A nanobody against an acidic helical face of a DUF465 protein

A single leucine sits amid the glutamates and aspartates of this site, an oily patch on a helical surface dominated by negative charge. It belongs to the target, a bacterial DUF465 domain-containing protein, and the binder was a nanobody of 114 residues.

The target sequence was: MAGRLERRIMRLNDEIAALREQERQAFEESQIHRHLNDDAERDYAVSGHAFDRMDAEDTRGDVDRADRVVSRIRASREKLEAKRDKLLSRLG

The starting nanobody was: QVQLQESGGGLVQAGGSLRLSCAASGSTFGIKYMGWYRQAPGKQREFVAISSPKRIDYAGSVKGRFTISRDNAKNTVYLQMNSLEPEDTAVYYCNVQTDVGSYWGQGTQVTVSA

Predicted starting complex, target first:
Amino acid sequence: MAGRLERRIMRLNDEIAALREQERQAFEESQIHRHLNDDAERDYAVSGHAFDRMDAEDTRGDVDRADRVVSRIRASREKLEAKRDKLLSRLG
Amino acid sequence: QVQLQESGGGLVQAGGSLRLSCAASGSTFGIKYMGWYRQAPGKQREFVAISSPKRIDYAGSVKGRFTISRDNAKNTVYLQMNSLEPEDTAVYYCNVQTDVGSYWGQGTQVTVSA
């Protein structure tokens, strides 16, 4: 039966793995929104129309929101990794 | 809260076609994006297609074979899948994005036999 410290580390590893998958999915979403914004910026560069400018601004906002999600998940994962690494040093 | 119901999955021979539907209900006012993802056994869930009112994008592996469309009056998104290949076999998930969250359906199985 694993000790109390080892069980705590195992739970952190499970949480870290879940955050890594969430981060991968969030990054994929960010890349999708980047592709949509690239298209909108290209259309505006060609047309110069106010409608296309607003569309480029809207899609840029979506990229920014998606990037913030990635950053939040990454920060949470890094915090848990630091906590796990401290606990691992106690075993050794 | 948004509820999603996928339909249209099934078994089809390679080269065949299927059309998936996903109807959104509940608090649908803020829906901005509707899309499709898929997950094959033992693999990570991957992007297939996304639609906003103005723009559409696809994964490279499905471009030219799959077409996403939506009916905003019905809050429904469709995926027309043509020239199906065995590697398209997966559970297909509907996804909806609003300003406050992302919502997922329960999935519909698509199986493409050789």
């Amino acid at each position: 039966m694993a000790g109390r410290l080892e069980r705590r580390i195992m739970r952190l590893n499970d949480e870290i793995a879940a955050l890594r998958e969430q981060e991968r999915q969030a990054f994929e979403e960010s890349q999708i929104h980047r592709h949509l914004n690239d298209d909108a910026e290209r259309d505006y560069a060609v047309s110069g129309h106010a409608f296309d400018r607003m569309d480029a601004e809207d899609t840029r906002g979506d990229v920014d929101r998606a990037d913030r999600v990635v950053s939040r998940i990454r920060a949470s994962r890094e915090k848990l990794e630091a906590k796990r690494d401290k606990l691992l040093s106690r075993l050794g | 809260q948004v509820q999603l119901q996928e339909s249209g999955g099934g078994l089809v021979q390679a080269g065949g076609s299927l059309r998936l539907s996903c109807a959104a209900s509940g608090s649908t006012f803020g829906i901005k994006y509707m899309g499709w993802y898929r997950q094959a056994p033992g693999k990570q869930r991957e992007f297939v297609a996304i639609s906003s009112p103005k723009r559409i994008d696809y994964a490279g592996s499905v471009k030219g074979r799959f077409t996403i469309s939506r009916d905003n009056a019905k809050n429904t998104v469709y995926l027309q899948m043509n020239s199906l290949e065995p590697e398209d076999t997966a559970v297909y998930y509907c996804n909806v994005q609003t300003d406050v969250g992302s919502y997922w359906g329960q999935g519909t199985q698509v199986t493409v036999s050789a």

Numbering runs sequentially along each chain and follows no antibody scheme. Nothing was measured: every structure and every effect on binding was a computed judgement from a model of the complex.

The leucine was the target's L36. In the starting model, the nanobody's CDR2 loop lay beside it and reached toward nearby aspartates, while CDR1 met the target's D58 and D62. Framework residues and Q97 in CDR3 covered the stretch from the target's R24 to H33. All substitutions were in the nanobody, and each mutant was built on and compared with the current lead, initially the starting design.

The first mutant combined K54->P with N95->S. K54, in CDR2, had rested against the target's F51 and D55 and formed salt bridges with its D52 and D55, whereas N95, in CDR3, had no lasting contact. After these substitutions, the binder showed a predicted loss in affinity relative to the current lead. Neither new residue engaged the target. Proline lacks a charge and constrains the backbone, so it was the likelier cause, but the substitutions were not separated.

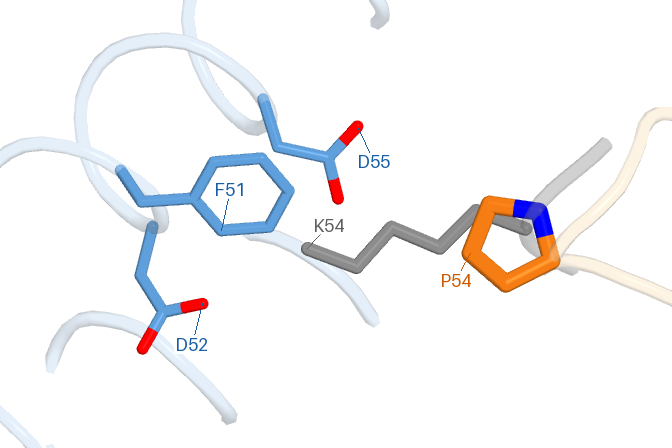
K54->P near the target's F51, D52 and D55, with the old side chain in gray, the new one in orange and target residues in blue. Only one of the repeated predictions is pictured each time, with dashes for its possible hydrogen bonds; a bond that most other predictions lack is treated as absent in the text.

Next came R55->A in CDR2. The arginine had stretched along the target's L36, D39 and A40 and made salt bridges with its D43 and D55. As a result of the substitution, much of the predicted affinity was lost, and the model could no longer place the nanobody reliably. A methyl group presumably could replace neither the surface that arginine covered nor its polar tip.

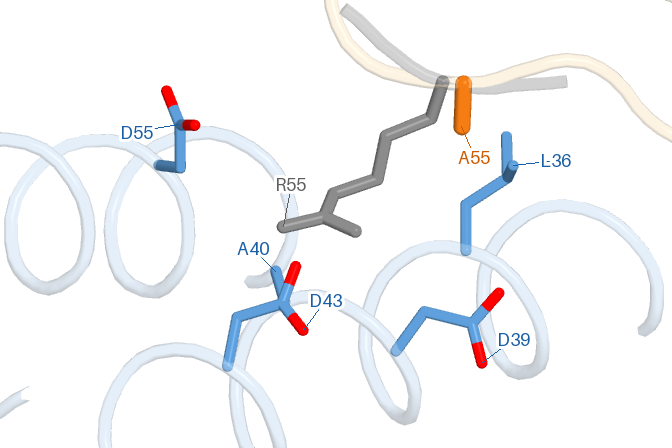
R55->A beside the target's L36, D39, A40, D43 and D55.

R55->L put a larger hydrophobic side chain into the same spot between the target's L36 and its aspartates. With leucine in the binder, computed affinity fell steeply, and no dependable binding mode emerged. Leucine might suit the target's L36, but it has nothing to offer a carboxylate, which suggested that hydrophobic bulk alone was insufficient.

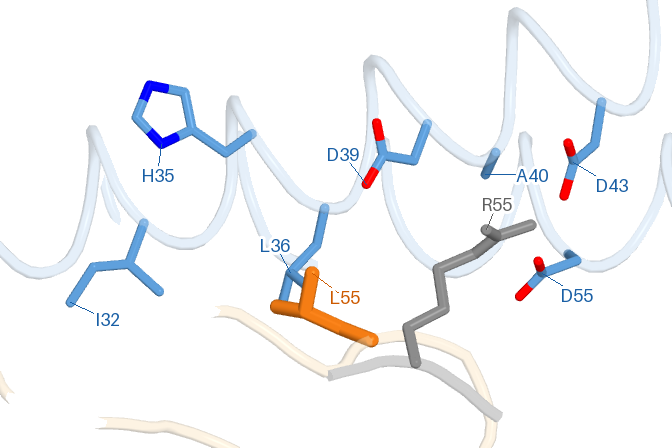
R55->L, laid onto the earlier design's pose, with the target's I32, H35, L36, D39, A40, D43 and D55.

R55->G removed the side chain that had reached the target's D43 and D55 altogether. Following this substitution, the binder was predicted to bind far more weakly, and its placement was uncertain. Glycine probably shared alanine's shortcomings and may also have loosened the loop.

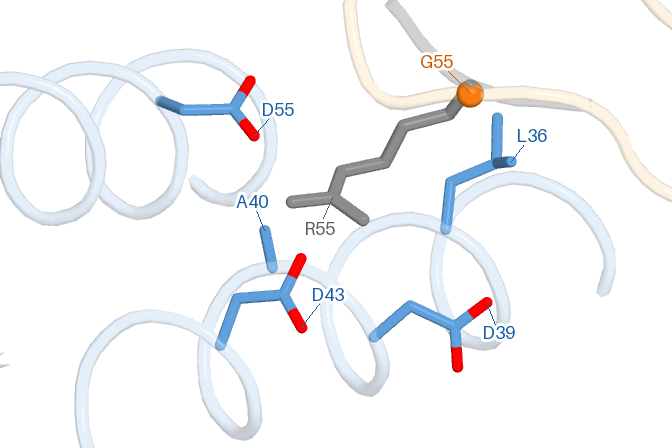
R55->G, laid onto the earlier design's pose, with the target's L36, D39, A40, D43 and D55.

I50->F changed a CDR2 residue that had nestled against the target's I32. After the substitution, the binder showed a large loss in modelled affinity and had no trustworthy pose. Both side chains are hydrophobic, so shape was the likely problem: a rigid ring may not have fitted where the branched isoleucine did.

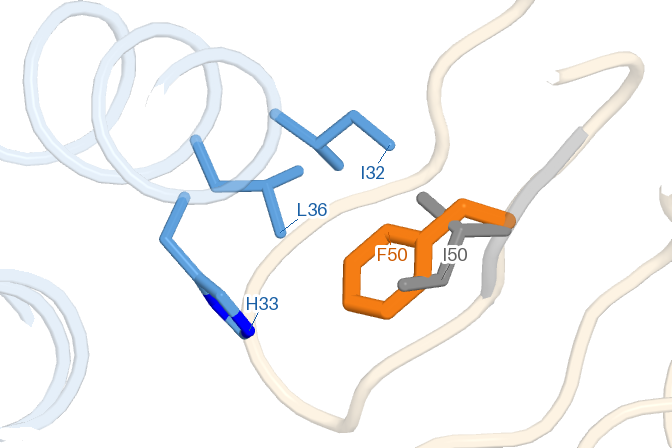
I50->F, laid onto the earlier design's pose, with the target's I32, H33 and L36.

Y33->N shortened a CDR1 residue that had lain against the target's H33, L36 and D62 and hydrogen-bonded to D62. As a result, predicted affinity was gained, and this mutant became the current lead. N33 kept the hydrogen bond but gave up the ring's packing, and the binder's K54 lost its salt bridge to the target's D55. These contacts did not explain the gain. Possibly the smaller amide satisfied the target's D62 with less crowding.

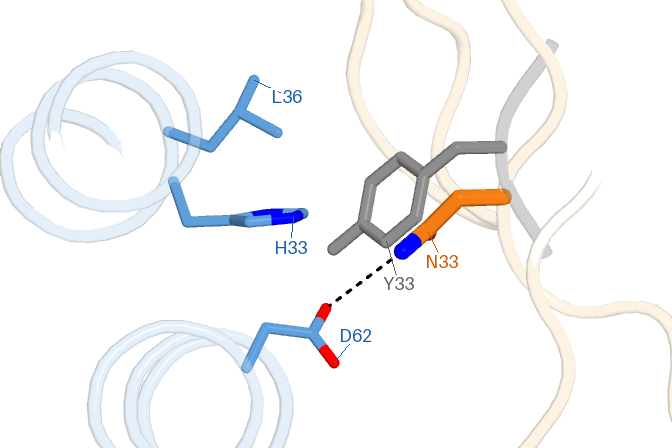
Y33->N beside the target's H33, L36 and D62.

On the new lead, R55->Y replaced the arginine, which still lay along the target's L36, D39 and A40 and paired with its D43 and D55. When tyrosine was put into the binder, predicted affinity fell sharply, and the model settled on no convincing arrangement. Tyrosine is long and can donate a hydrogen bond, but in this setting that apparently did not make up for the missing positive charge.

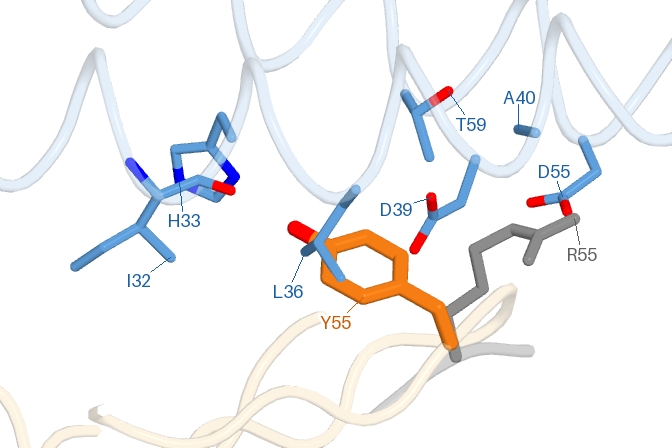
R55->Y, laid onto the earlier design's pose, with the target's I32, H33, L36, D39, A40, D55 and T59.

N33->R was then paired with I56->V. N33 had hydrogen-bonded to the target's D62, and I56, in CDR2, had only grazed its L36. Following these substitutions, the binder was expected to bind much more weakly and could not be positioned with confidence. Arginine may have been too long for the space or too near the binder's own K32, although the valine could not be cleared of blame.

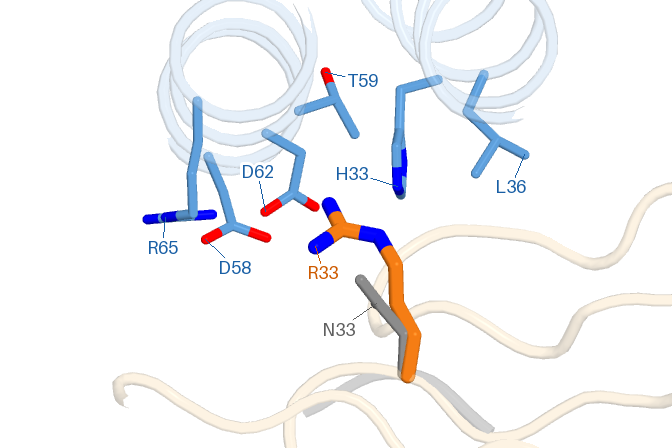
N33->R, laid onto the earlier design's pose, with the target's H33, L36, D58, T59, D62 and R65.

K54->R kept the charge of a residue that, in the current lead, leaned on the target's F51 and D55. After the substitution, the binder showed rough parity in predicted affinity, so the lysine stayed. R54 retained those contacts and also touched the target's M54. Either long, basic side chain seemed able to do the job.

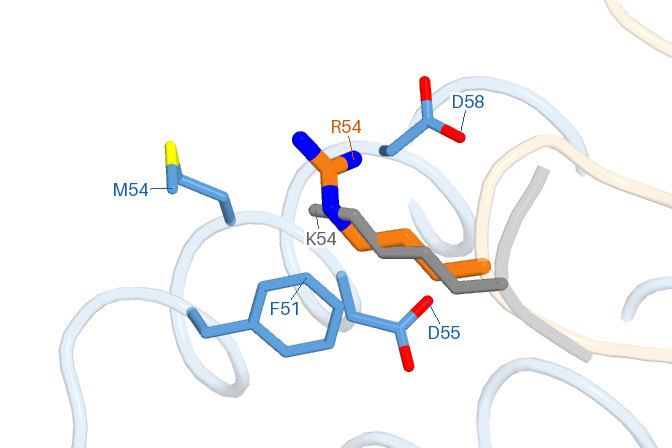
K54->R beside the target's F51, M54, D55 and D58.

R55->N offered a small polar amide in place of the arginine that spanned the target's surface from L36 to D43 and D55. As a result, computed affinity was lost by a wide margin, and the binding mode became unclear. Asparagine can donate hydrogen bonds, but it is neutral and was probably too short to reach the same acids.

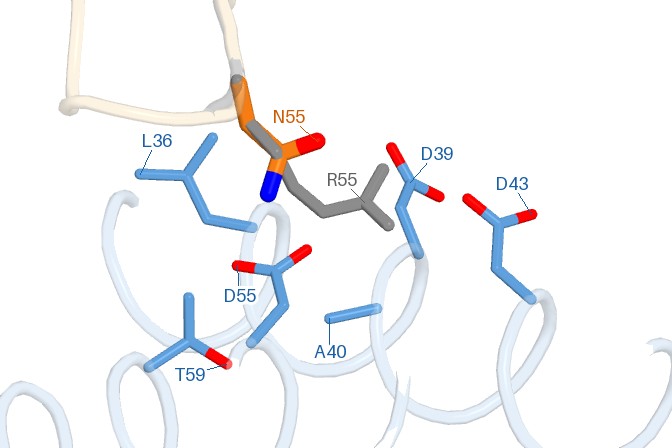
R55->N, laid onto the earlier design's pose, with the target's L36, D39, A40, D43, D55 and T59.

Another mutant joined T28->I to R55->Y. T28, in CDR1, had made no persistent contact, while R55 held its salt bridges to the target's D43 and D55. With both substitutions in the binder, predicted affinity fell heavily, and no reliable complex was found. This resembled R55->Y alone, so the isoleucine brought no evident rescue.

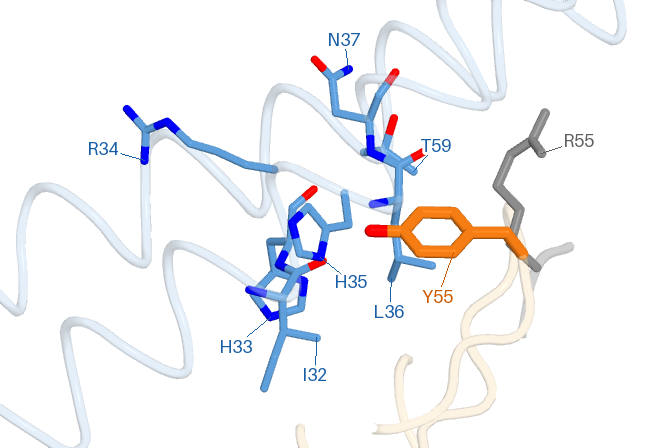
R55->Y, laid onto the earlier design's pose, with the target's I32, H33, R34, H35, L36, N37 and T59.

K54->M was also combined with R55->Y. K54 had rested on the target's F51 and D55, next to R55 and its salt bridges. Following the pair of substitutions, the binder was predicted to bind far more weakly, again without a well-defined pose. The loop had lost both positive charges while facing an acidic patch, but since R55->Y alone was so damaging, methionine's own effect could not be read.

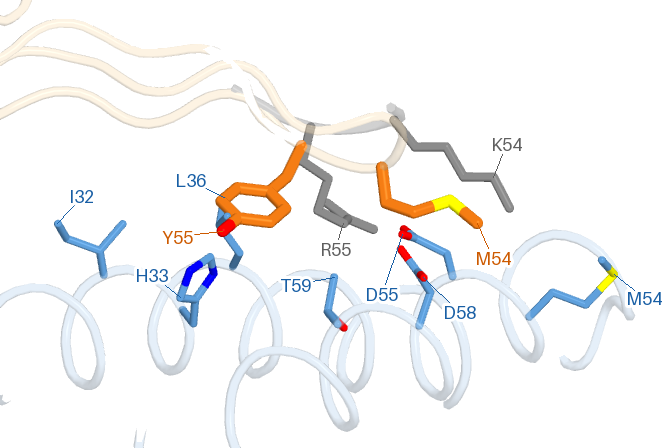
R55->Y and K54->M, laid onto the earlier design's pose, with the target's I32, H33, L36, M54, D55, D58 and T59.

R55->Y was next combined with D57->Y. R55 had paired with the target's D43 and D55, and D57, also in CDR2, only brushed its H35 and L36 in this lead. After these substitutions, the binder showed a predicted gain in affinity and became the current lead. Y55 lay against the target's D39, A40 and D43 and hydrogen-bonded to D43. Y57 covered the target's I32 and H35 and hydrogen-bonded to H35. The binder's K54 stopped packing against the target's D55 but gained salt bridges to it and to D52.

Because R55->Y alone had fared badly on the same lead, D57->Y made the difference, though it was never tested with R55 in place. Its ring may have anchored the loop, and removing an aspartate may have offset the loss of arginine's charge near so acidic a surface.

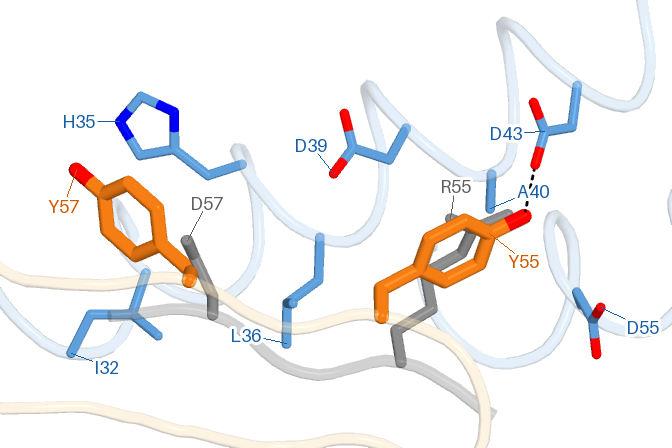
R55->Y and D57->Y with the target's I32, H35, L36, D39, A40, D43 and D55.

K32->F and N33->Q changed neighbours in CDR1. K32 had formed salt bridges with the target's D58 and D62, despite lying close to the like charge of its R65, and N33 had hydrogen-bonded to D62. As a result of these substitutions, a great deal of modelled affinity was lost, along with any dependable placement. Removing the salt bridges was a plausible cause, but the longer amide might also have contributed.

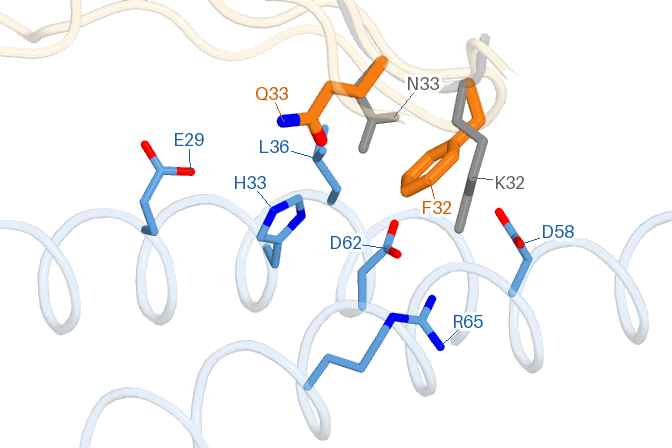
K32->F and N33->Q, laid onto the earlier design's pose, with the target's E29, H33, L36, D58, D62 and R65.

K54->R returned, now with D99->N. In the current lead, K54 formed salt bridges with the target's D43, D52 and D55, while D99, in CDR3, had no consistent partner. With these substitutions in the binder, predicted affinity roughly held, and the lead was unchanged. R54 kept the salt bridges and added packing against the target's F51, and N99 lightly touched its D58 and R65. The binder's N33, however, lost its hydrogen bond to the target's D62. Small gains and losses may have cancelled.

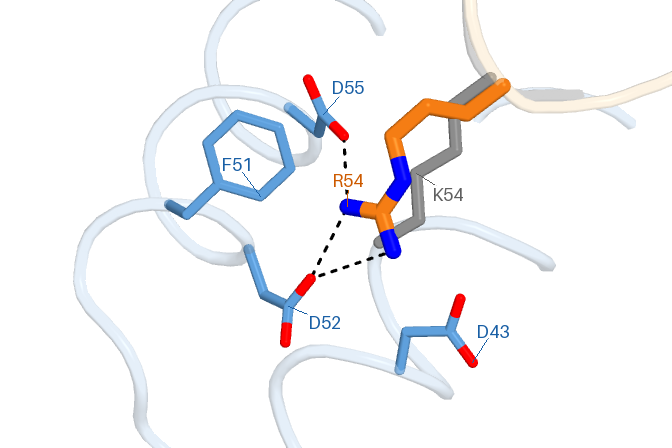
K54->R beside the target's D43, F51, D52 and D55.

Y57->A removed the ring that had covered the target's I32 and H35 and hydrogen-bonded to H35. Following this substitution, the binder was predicted to bind more weakly. A57 still touched the target's H35, but the hydrogen bond and the contact with I32 were gone. Since alanine is also uncharged, the tyrosine appeared to contribute more than the mere absence of aspartate.

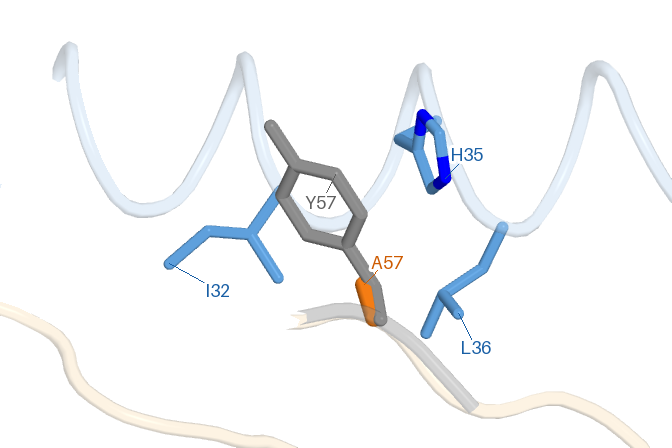
Y57->A beside the target's I32, H35 and L36.

The best design overall carried Y33->N, R55->Y and D57->Y. Its interface was modelled with confidence, and its predicted binding was far better than that of the starting nanobody.

Its sequence was: QVQLQESGGGLVQAGGSLRLSCAASGSTFGIKNMGWYRQAPGKQREFVAISSPKYIYYAGSVKGRFTISRDNAKNTVYLQMNSLEPEDTAVYYCNVQTDVGSYWGQGTQVTVSA

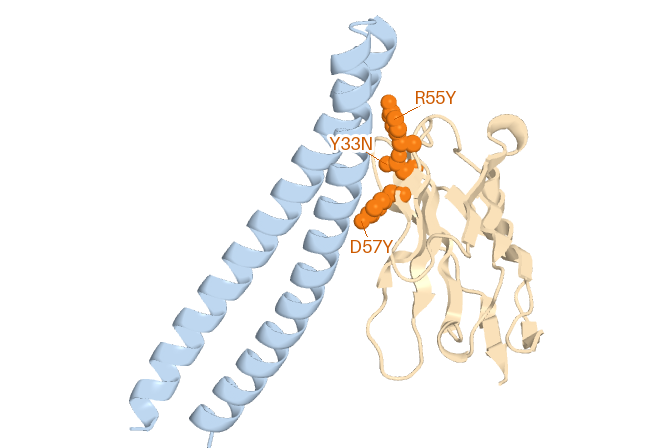
The whole final complex, with the target in pale blue, the binder in pale orange and the side chains that differ from the start as orange spheres.

Taken together, the predictions favored basic residues facing the target's aspartate clusters: lysine at binder position 32 for the target's D58 and D62, and lysine or arginine at 54 for its D43, D52 and D55. They preferred a small amide at binder position 33, beside the target's D62, and isoleucine over phenylalanine at 50, against its I32 and L36. The binder's Y37, Q44, R45, F47 and Q97 held the stretch from the target's E21 to H33, but were never varied.

Binder positions 55 and 57 were best chosen together. The predictions favored tyrosine at both, laying rings along the helix and hydrogen-bonding to the target's D43 and H35. While aspartate remained at 57, they disfavored every replacement tried for R55, whether small, hydrophobic, polar or aromatic. They also argued against trimming Y57 and, less certainly because those substitutions came in pairs, against proline at 54, phenylalanine at 32, and arginine or glutamine at 33.